Interviewer: The target is a PqqD family protein from Paracoccaceae: MSKNKFEVPSESIVHEEFDGDLVILNLETGQYFGLNLTASLIWNALMQGASADSLASINGISSTLQSFITRLVDLGLVVETTSPGTQPDPVLKKSLEDASAAPDLEIYDDLSDLILADPIHDVDNAEGWPKMPGQS

The starting nanobody, numbered sequentially rather than by an antibody scheme, is: QVQLQESGGGLVQPGGSLRLSCTASESISGLLFMGWYRQISGKERELVARIFMVAPRIDYSDSVKGRFTITRDNTKNTVYLQMNSLKRGDTAVYYCNAARLKNFRFEEIWGQGTQVTVSS

Computed backbone of the complex, before any changes:
């Protein structure tokens, strides 16, 4: 298990709570990721600077943690740094100890239709609208 | 339902300025983004500007970069579009637009539109 901190690889990777659910968004690709409770707790711990090895001692997630972190890396949501990690916050650690499900996430991509369309090349030319003044 | 109300449209001469406002009926801090589209007569709606609530990111169309500025005021649940150096080609209906995530699906919200006419 890594002893180092993880971080998001760019400013395009953001997370927010929507209707009580933690969602990670990749604003560059238009993908977003719905995390279950266990996954949300792991994500929050990583964002606080916890190392994978500090989380590996938690019995509720010890067998699934590495594969989940590998999945986050493969999806481009986190990268390992060279800086030493820390222990998770005690409240978050307790919540992970009480978690009953394996960490999981679902992938959605309908955001890409809203933010990745290139809307403008056909209208860069002012000739694309009604004729210029004096054309009457 | 979240509702969007535009104001500030009107008639202006080329080179002039207008400021559009869009006020949401609920807090804007829970939205993904707010912004402005426009529909030039005979054309499809096109993005003008969009400000993200979840990231420090603003998108502008190439045709308005350097002339238009989008800003927000969370305390008034309002987004503004400052339009400077207006050209006749900016004449359009301007629609406020927002997106929210609900049940892991994005919902778009549209205003009724406000007319901007650039004419001498």
């Amino acid at each position: 298990m890594s002893k180092n901190k993880f971080e998001v690889p760019s400013e395009s990777i953001v997370h927010e709570e929507f209707d009580g659910d933690l969602v990670i968004l990749n604003l560059e690709t238009g993908q977003y990721f719905g995390l279950n409770l266990t996954a949300s707790l792991i994500w929050n711990a990583l964002m606080q600077g916890a190392s994978a090895d500090s989380l590996a001692s938690i019995n509720g997630i010890s067998s699934t943690l590495q594969s989940f972190i590998t999945r986050l890396v493969d999806l481009g949501l986190v990268v390992e740094t060279t800086s030493p990690g820390t222990q998770p916050d005690p409240v978050l650690k307790k919540s992970l100890e009480d978690a009953s499900a394996a960490p999981d996430l679902e992938i959605y991509d309908d955001l890409s239709d809203l933010i990745l369309a290139d809307p403008i090349h056909d209208v860069d030319n002012a000739e694309g609208w009604p004729k210029m003044p004096g054309q009457s | 339902q979240v509702q969007l109300q535009e104001s500030g449209g009107g008639l202006v001469q080329p080179g002039g300025s207008l400021r559009l406002s869009c006020t949401a009926s609920e807090s804007i801090s829970g939205l993904l983004f707010m912004g402005w589209y426009r529909q030039i007569s005979g054309k499809e709606r096109e993005l003008v500007a969009r400000i993200f609530m979840v990231a420090p990111r603003i998108d502008y169309s190439d045709s308005v970069k350097g002339r238009f500025t989008i800003t927000r005021d969370n305390t008034k649940n309002t987004v503004y579009l400052q339009m400077n150096s207006l050209k006749r080609g900016d004449t359009a209906v301007y629609y406020c637009n927002a997106a929210r995530l609900k049940n892991f699906r994005f919902e778009e919200i549209w205003g009724q539109g406000t007319q901007v006419t650039v004419s001498s």

Every structure and outcome here comes from computational prediction, with nothing measured in an assay.

What happens with K102Y in the binder's CDR3?

Designer: K102 only grazes the target's D19. The mutant comes out level in the prediction, so the starting design remains the current lead. The pose shifts, but tyrosine makes the same marginal contact, which suggests that this side chain contributes little.

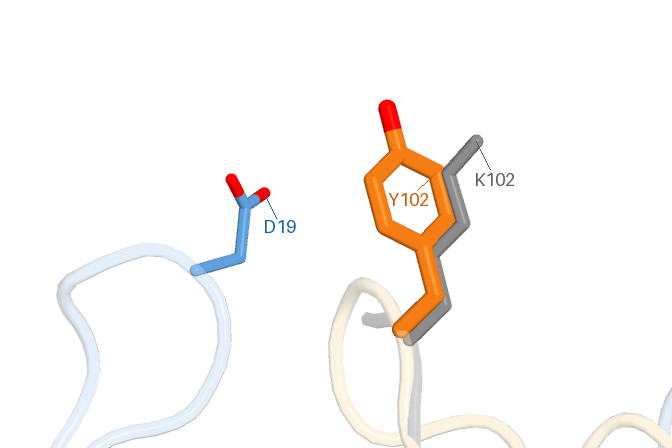
K102Y beside target D19, with the old binder laid onto the new pose, the old side chain gray, the new one orange and the target blue. Throughout, dashed lines are the polar contacts of just the one model drawn; the text counts only contacts that most of the models share.

Interviewer: What about L101R/F106P, both in CDR3?

Designer: L101 rests against the target's F18, V23 and Y32, and F106 against its Y32, L111 and L114. The pair is computed to be strongly unfavorable. The binder can no longer be placed reliably, so there are no new contacts to interpret. A charge among hydrophobic residues could be responsible, as could a proline constraining the loop, but this mutant cannot separate them.

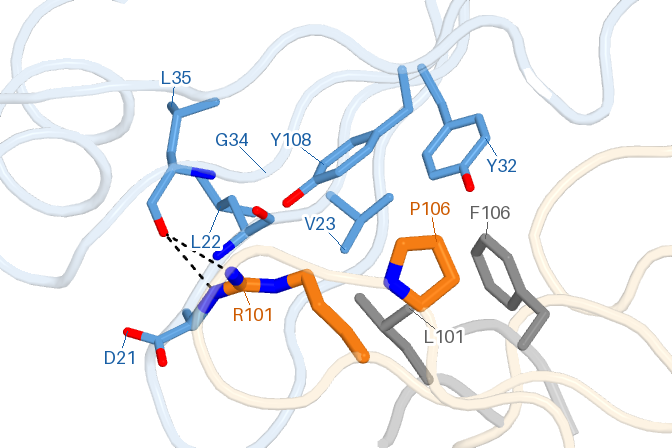
L101R/F106P with target residues including V23, Y32 and Y108.

Interviewer: How does F104L fare?

Designer: F104, in CDR3, lies against the target's D21, V23, G34 and Y108, and its backbone hydrogen-bonds to Y32. Leucine comes out ahead in the prediction and joins the current lead. It keeps the backbone bond and the G34 and Y108 contacts. As the pose shifts, binder L32 reaches target F18, and the backbone of binder N103 bonds to target D19. A smaller hydrophobic side chain may let the surrounding loops settle better.

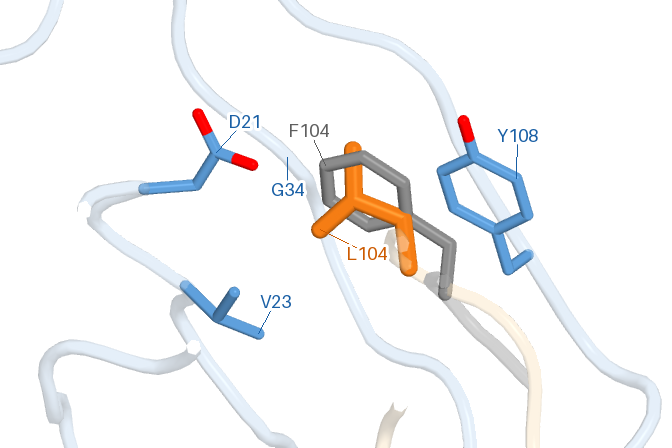
F104L among target D21, V23, G34 and Y108.

Interviewer: And F33P, in CDR1?

Designer: In the current lead, F33 touches L111 and L114 on a target helix. This mutant falls far behind in the prediction. The pose moves, and proline finds no lasting contact with the target. Losing the ring probably uncovers the helix's hydrophobic face, and proline may also distort the binder's backbone.

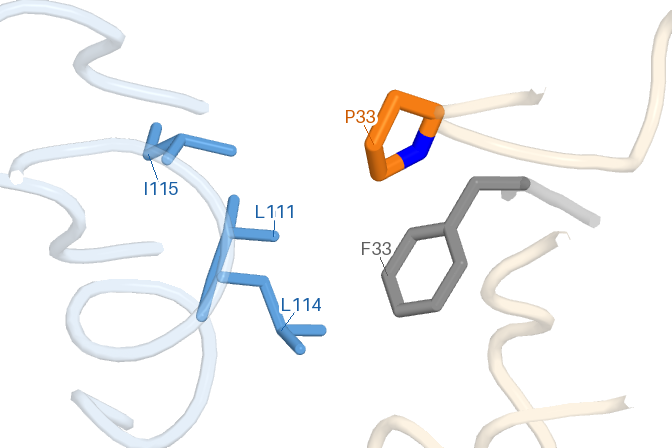
F33P beside target L111, L114 and I115.

Interviewer: What does F52I do in CDR2?

Designer: F52 spans the target's loop residue L27 and helix residue I115. The substitution is computed to be unfavorable. In a shifted pose, isoleucine keeps L27 but loses I115. It is still hydrophobic, but seems to lack the reach to bridge the two.

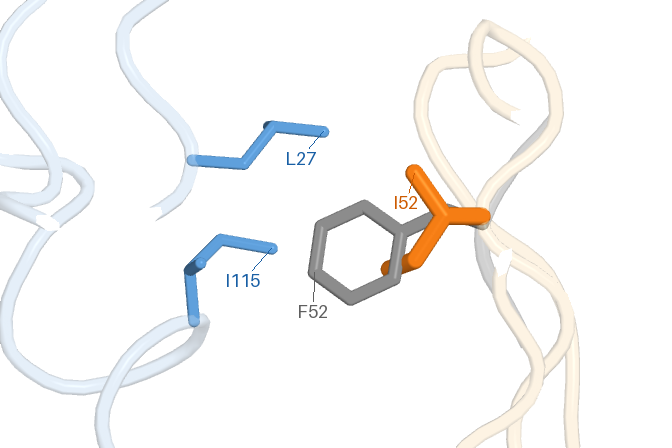
F52I with target L27 and I115.

Interviewer: What about L101R on its own?

Designer: Binder L101 now sits against the target's F18 and Y32. Arginine is computed to be highly unfavorable, again leaving no dependable binding arrangement. So on this lead it does the damage without the proline at 106. A long, charged side chain is probably hard to accommodate where leucine covers two aromatic rings.

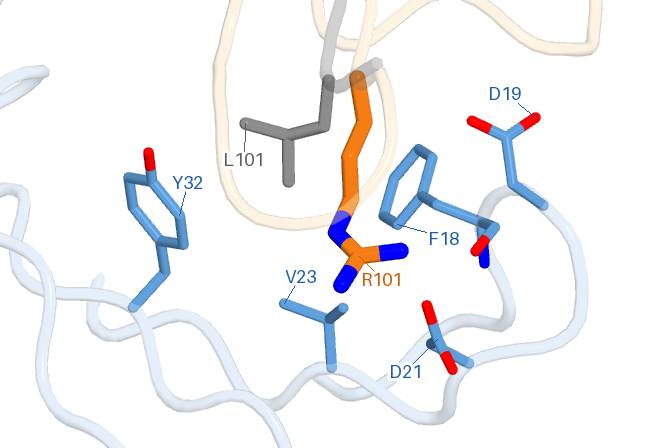
L101R laid onto the earlier design's pose, near target F18, V23 and Y32.

Interviewer: How does L104N compare with the current lead?

Designer: L104 contacts the target's G34 and Y108, with a backbone hydrogen bond to Y32. Asparagine comes out behind in the prediction, so leucine stays. Only the Y108 contact survives at this position as the pose shifts, and binder L32 loses target F18. The two side chains are similar in size, which points to polarity as the likely problem.

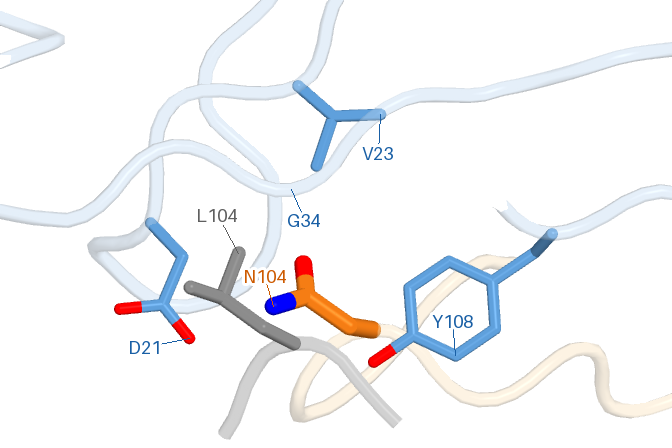
L104N among target D21, V23, G34 and Y108.

Interviewer: Further along CDR3, what about E108Q?

Designer: The binder's E108 leans on target L114. The prediction is essentially unchanged, and the substitution is not kept. Glutamine makes the same contact, so the negative charge appears to matter little there.

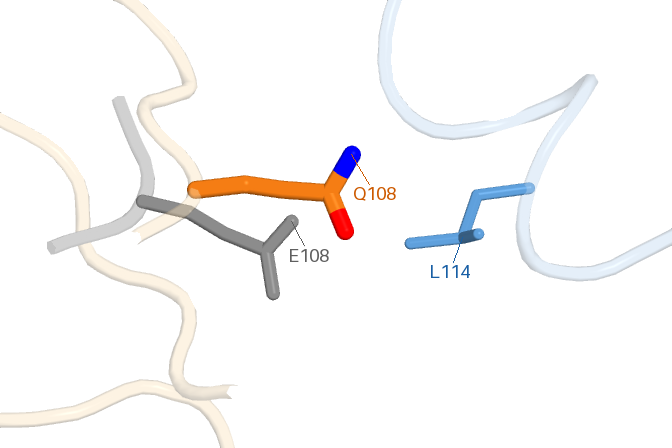
E108Q beside target L114.

Interviewer: And N103R?

Designer: N103, also in CDR3, hydrogen-bonds through its backbone to target D19. The mutant is computed to be about neutral, leaving the current lead in place. Arginine preserves that bond despite a shift in pose, as is plausible for an interaction that does not use the side chain.

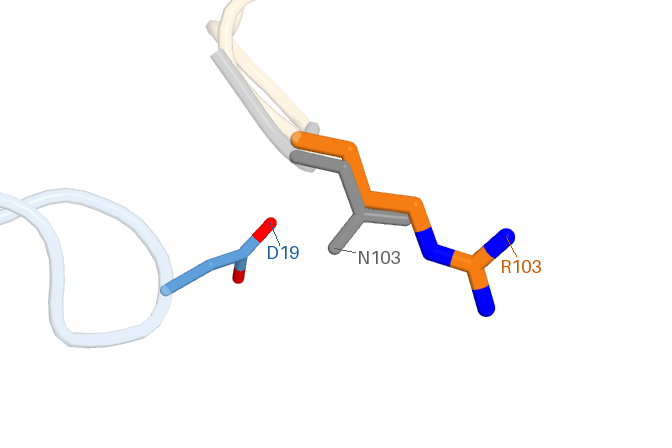
N103R next to target D19.

Interviewer: What comes of K102R?

Designer: Binder K102 still just brushes target D19. Arginine ties with it in the prediction and is not carried forward. It too only skims D19, and a new contact between binder L32 and target L25 brings no evident benefit. With lysine, tyrosine and arginine faring alike, this position looks tolerant.

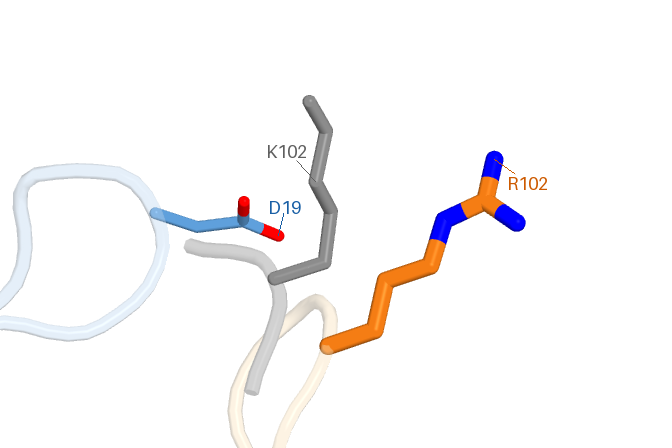
K102R next to target D19.

Interviewer: How about F33V/R50A, across CDR1 and CDR2?

Designer: F33 covers the target's L111 and L114, while R50 forms a salt bridge with its D118. Together the substitutions are computed to be unfavorable. In the shifted pose, valine touches L114 and I115, alanine has no consistent partner, and binder Y37 meets target L114. The cost could come from the smaller hydrophobic side chain, the missing salt bridge or both.

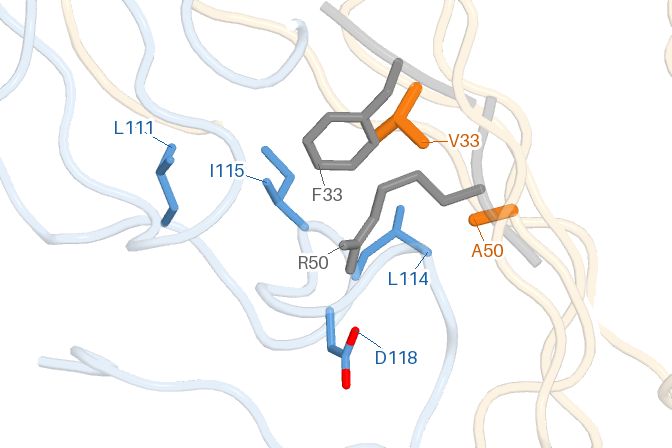
F33V/R50A with target L111, L114, I115 and D118.

Interviewer: What happens with R50I/L101S?

Designer: R50 again starts paired with target D118, and L101 lies against target F18 and Y32. This mutant comes out far behind in the prediction. Isoleucine trades the salt bridge for contact with L114, and serine retains only F18. The pose shifts, bringing binder V54, L104 and R105 against target F18, L35 and Y32, respectively. Meanwhile binder L32 loses F18, and binder F52 and R57 both lose target L27. A small polar serine may cover the aromatic patch poorly, though its effect cannot be separated from that of R50I.

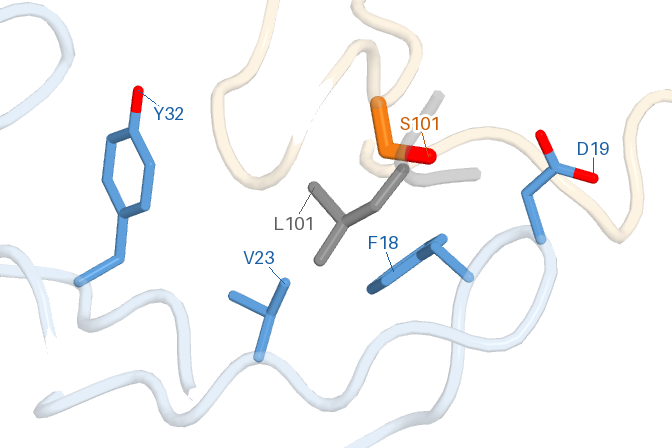
L101S with target F18, D19, V23 and Y32.

Interviewer: What does F106M do?

Designer: F106 sits on the target's helical L111 and L114, and its backbone bonds to Y32. Methionine is computed to be favorable, so the current lead now carries F104L/F106M. The pose adjusts, preserving those interactions while adding both packing and a backbone hydrogen bond with target D110. A flexible hydrophobic chain may fit along the helix in a way that lets the backbone approach more closely.

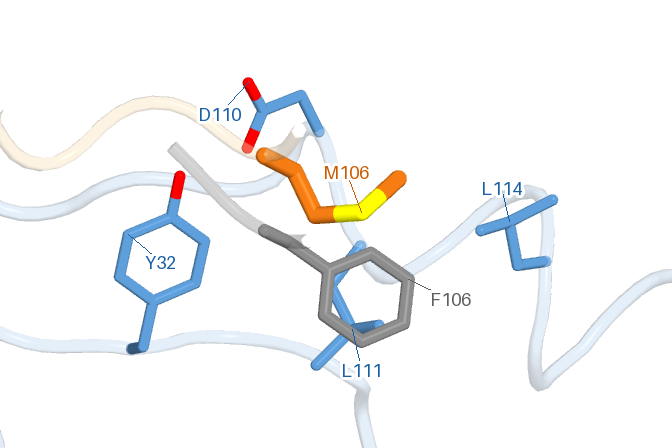
F106M among target Y32, D110, L111 and L114.

Interviewer: And V54P/L101I?

Designer: V54, in CDR2, touches V14 on a target strand, and in this lead L101 contacts target F18, V23 and Y32. The pair comes out ahead in the prediction, and both are carried forward. Proline reaches V14, E16 and L25, while isoleucine keeps F18 and Y32. With the shift in pose, binder A55, R57 and L104 gain packing against target V14, L27 and D21, respectively, although binder R50 loses a hydrogen bond to the backbone of L114. Proline may hold CDR2 in a shape that suits the strands, but neither substitution can take the credit alone.

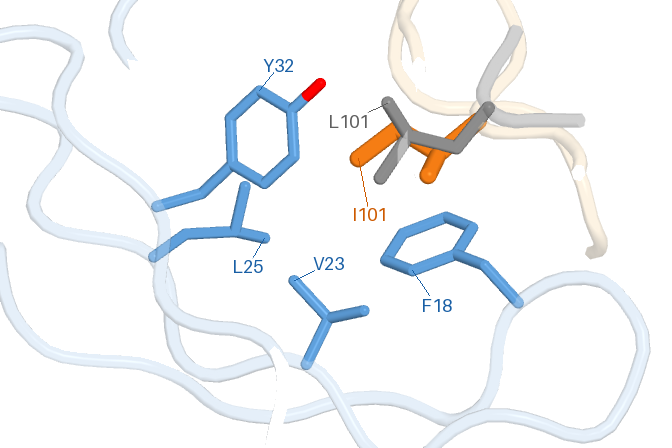
L101I with target F18, V23, L25 and Y32.

Interviewer: How does F33I fare on that background?

Designer: Here F33 rests on target L114. The mutant falls behind the current lead in the prediction. Isoleucine only skims L111, L114 and I115. As the pose moves, binder R50 gains hydrogen bonds to the backbone of L114 and I115, but binder P54, A55 and R57 lose their packing against L25, V14 and L27. The aromatic ring may help seat the binder so that CDR2 meets its own patch.

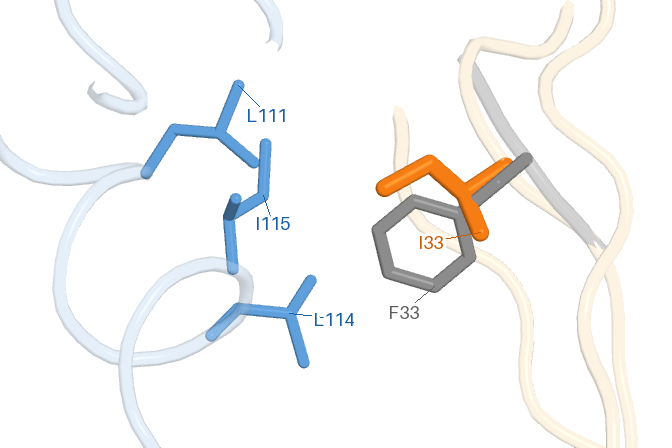
F33I near target L111, L114 and I115, with the old binder laid onto the new pose.

Interviewer: What about I101E?

Designer: I101 lies against the target's F18 and Y32. Glutamate is computed to be unfavorable. The binder adopts a different pose altogether, with residue 101 against target L27 and I115. Taken with the arginine result, this suggests that the aromatic patch accepts neither charge at this position.

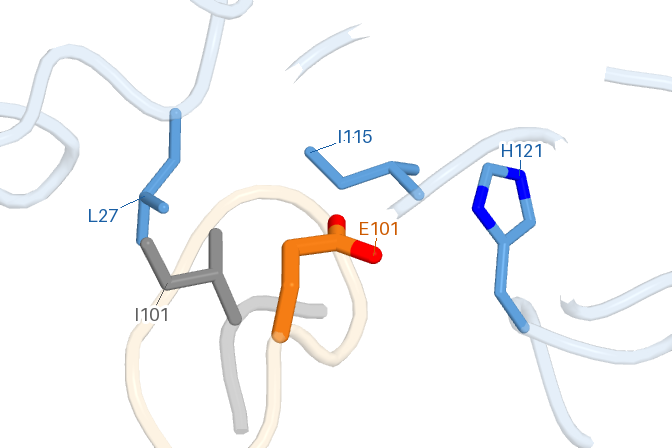
I101E near target L27, I115 and H121, with the old binder laid onto the new pose.

Interviewer: And M106F?

Designer: M106 contacts the target's D110, L111 and L114, with backbone hydrogen bonds to Y32 and D110. Restoring phenylalanine puts the mutant far behind in the prediction. The ring lies against Y32, L111 and L114 and the Y32 bond remains, but both D110 interactions disappear. The pose shifts, and binder P54 and A55 lose target L25 and V14, respectively. This supports the idea that methionine allows a closer fit, and the effect seems to extend to CDR2.

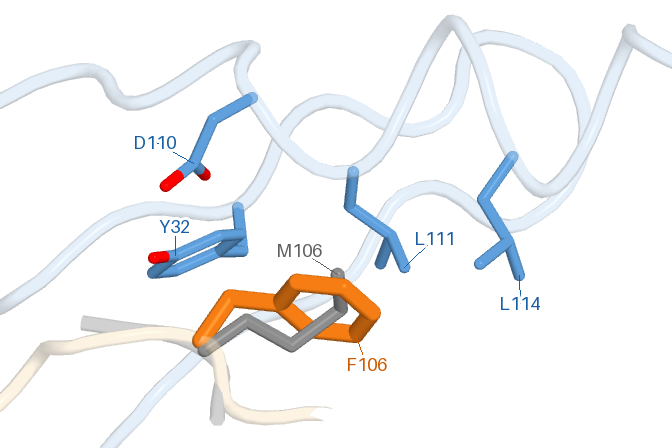
M106F among target Y32, D110, L111 and L114.

Interviewer: Which design is best overall?

Designer: The one carrying V54P/L101I/F104L/F106M. It comes out far ahead of the start in the prediction, with a confidently modelled interface. Its sequence is: QVQLQESGGGLVQPGGSLRLSCTASESISGLLFMGWYRQISGKERELVARIFMPAPRIDYSDSVKGRFTITRDNTKNTVYLQMNSLKRGDTAVYYCNAARIKNLRMEEIWGQGTQVTVSS

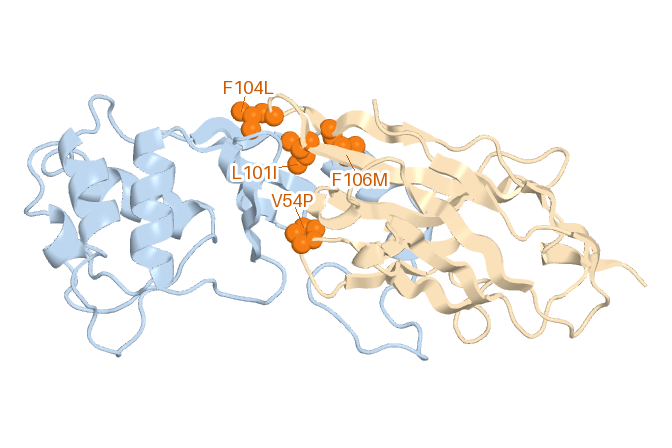
The whole final complex, with the target pale blue, the binder pale orange and the side chains that differ from the start as orange spheres.

Interviewer: So what does this target want from a binder?

Designer: The predictions favor well-fitted hydrophobic side chains over its strands and helix, supported by hydrogen bonds from the CDR3 backbone to its D19, Y32 and D110.

In the binder's CDR3, that means leucine or isoleucine at 101 against target F18 and Y32, leucine at 104 against G34 and Y108, and methionine at 106 along D110, L111 and L114. Phenylalanine does less well at 104 and 106, yet it is the preferred residue among those tried at binder 33, on the helix, and at 52, between target L27 and I115. Proline at binder 54, facing V14, E16 and L25, is favored in combination with isoleucine at 101. Arginine at 50 is reasonable to keep, though it is only ever replaced alongside another substitution.

The substitutions tried at binder 102, 103 and 108 make little difference. The predictions argue against a charge at 101, a polar residue such as asparagine at 104, a return to phenylalanine at 106, and giving up the rings at 33 and 52, especially for proline at 33.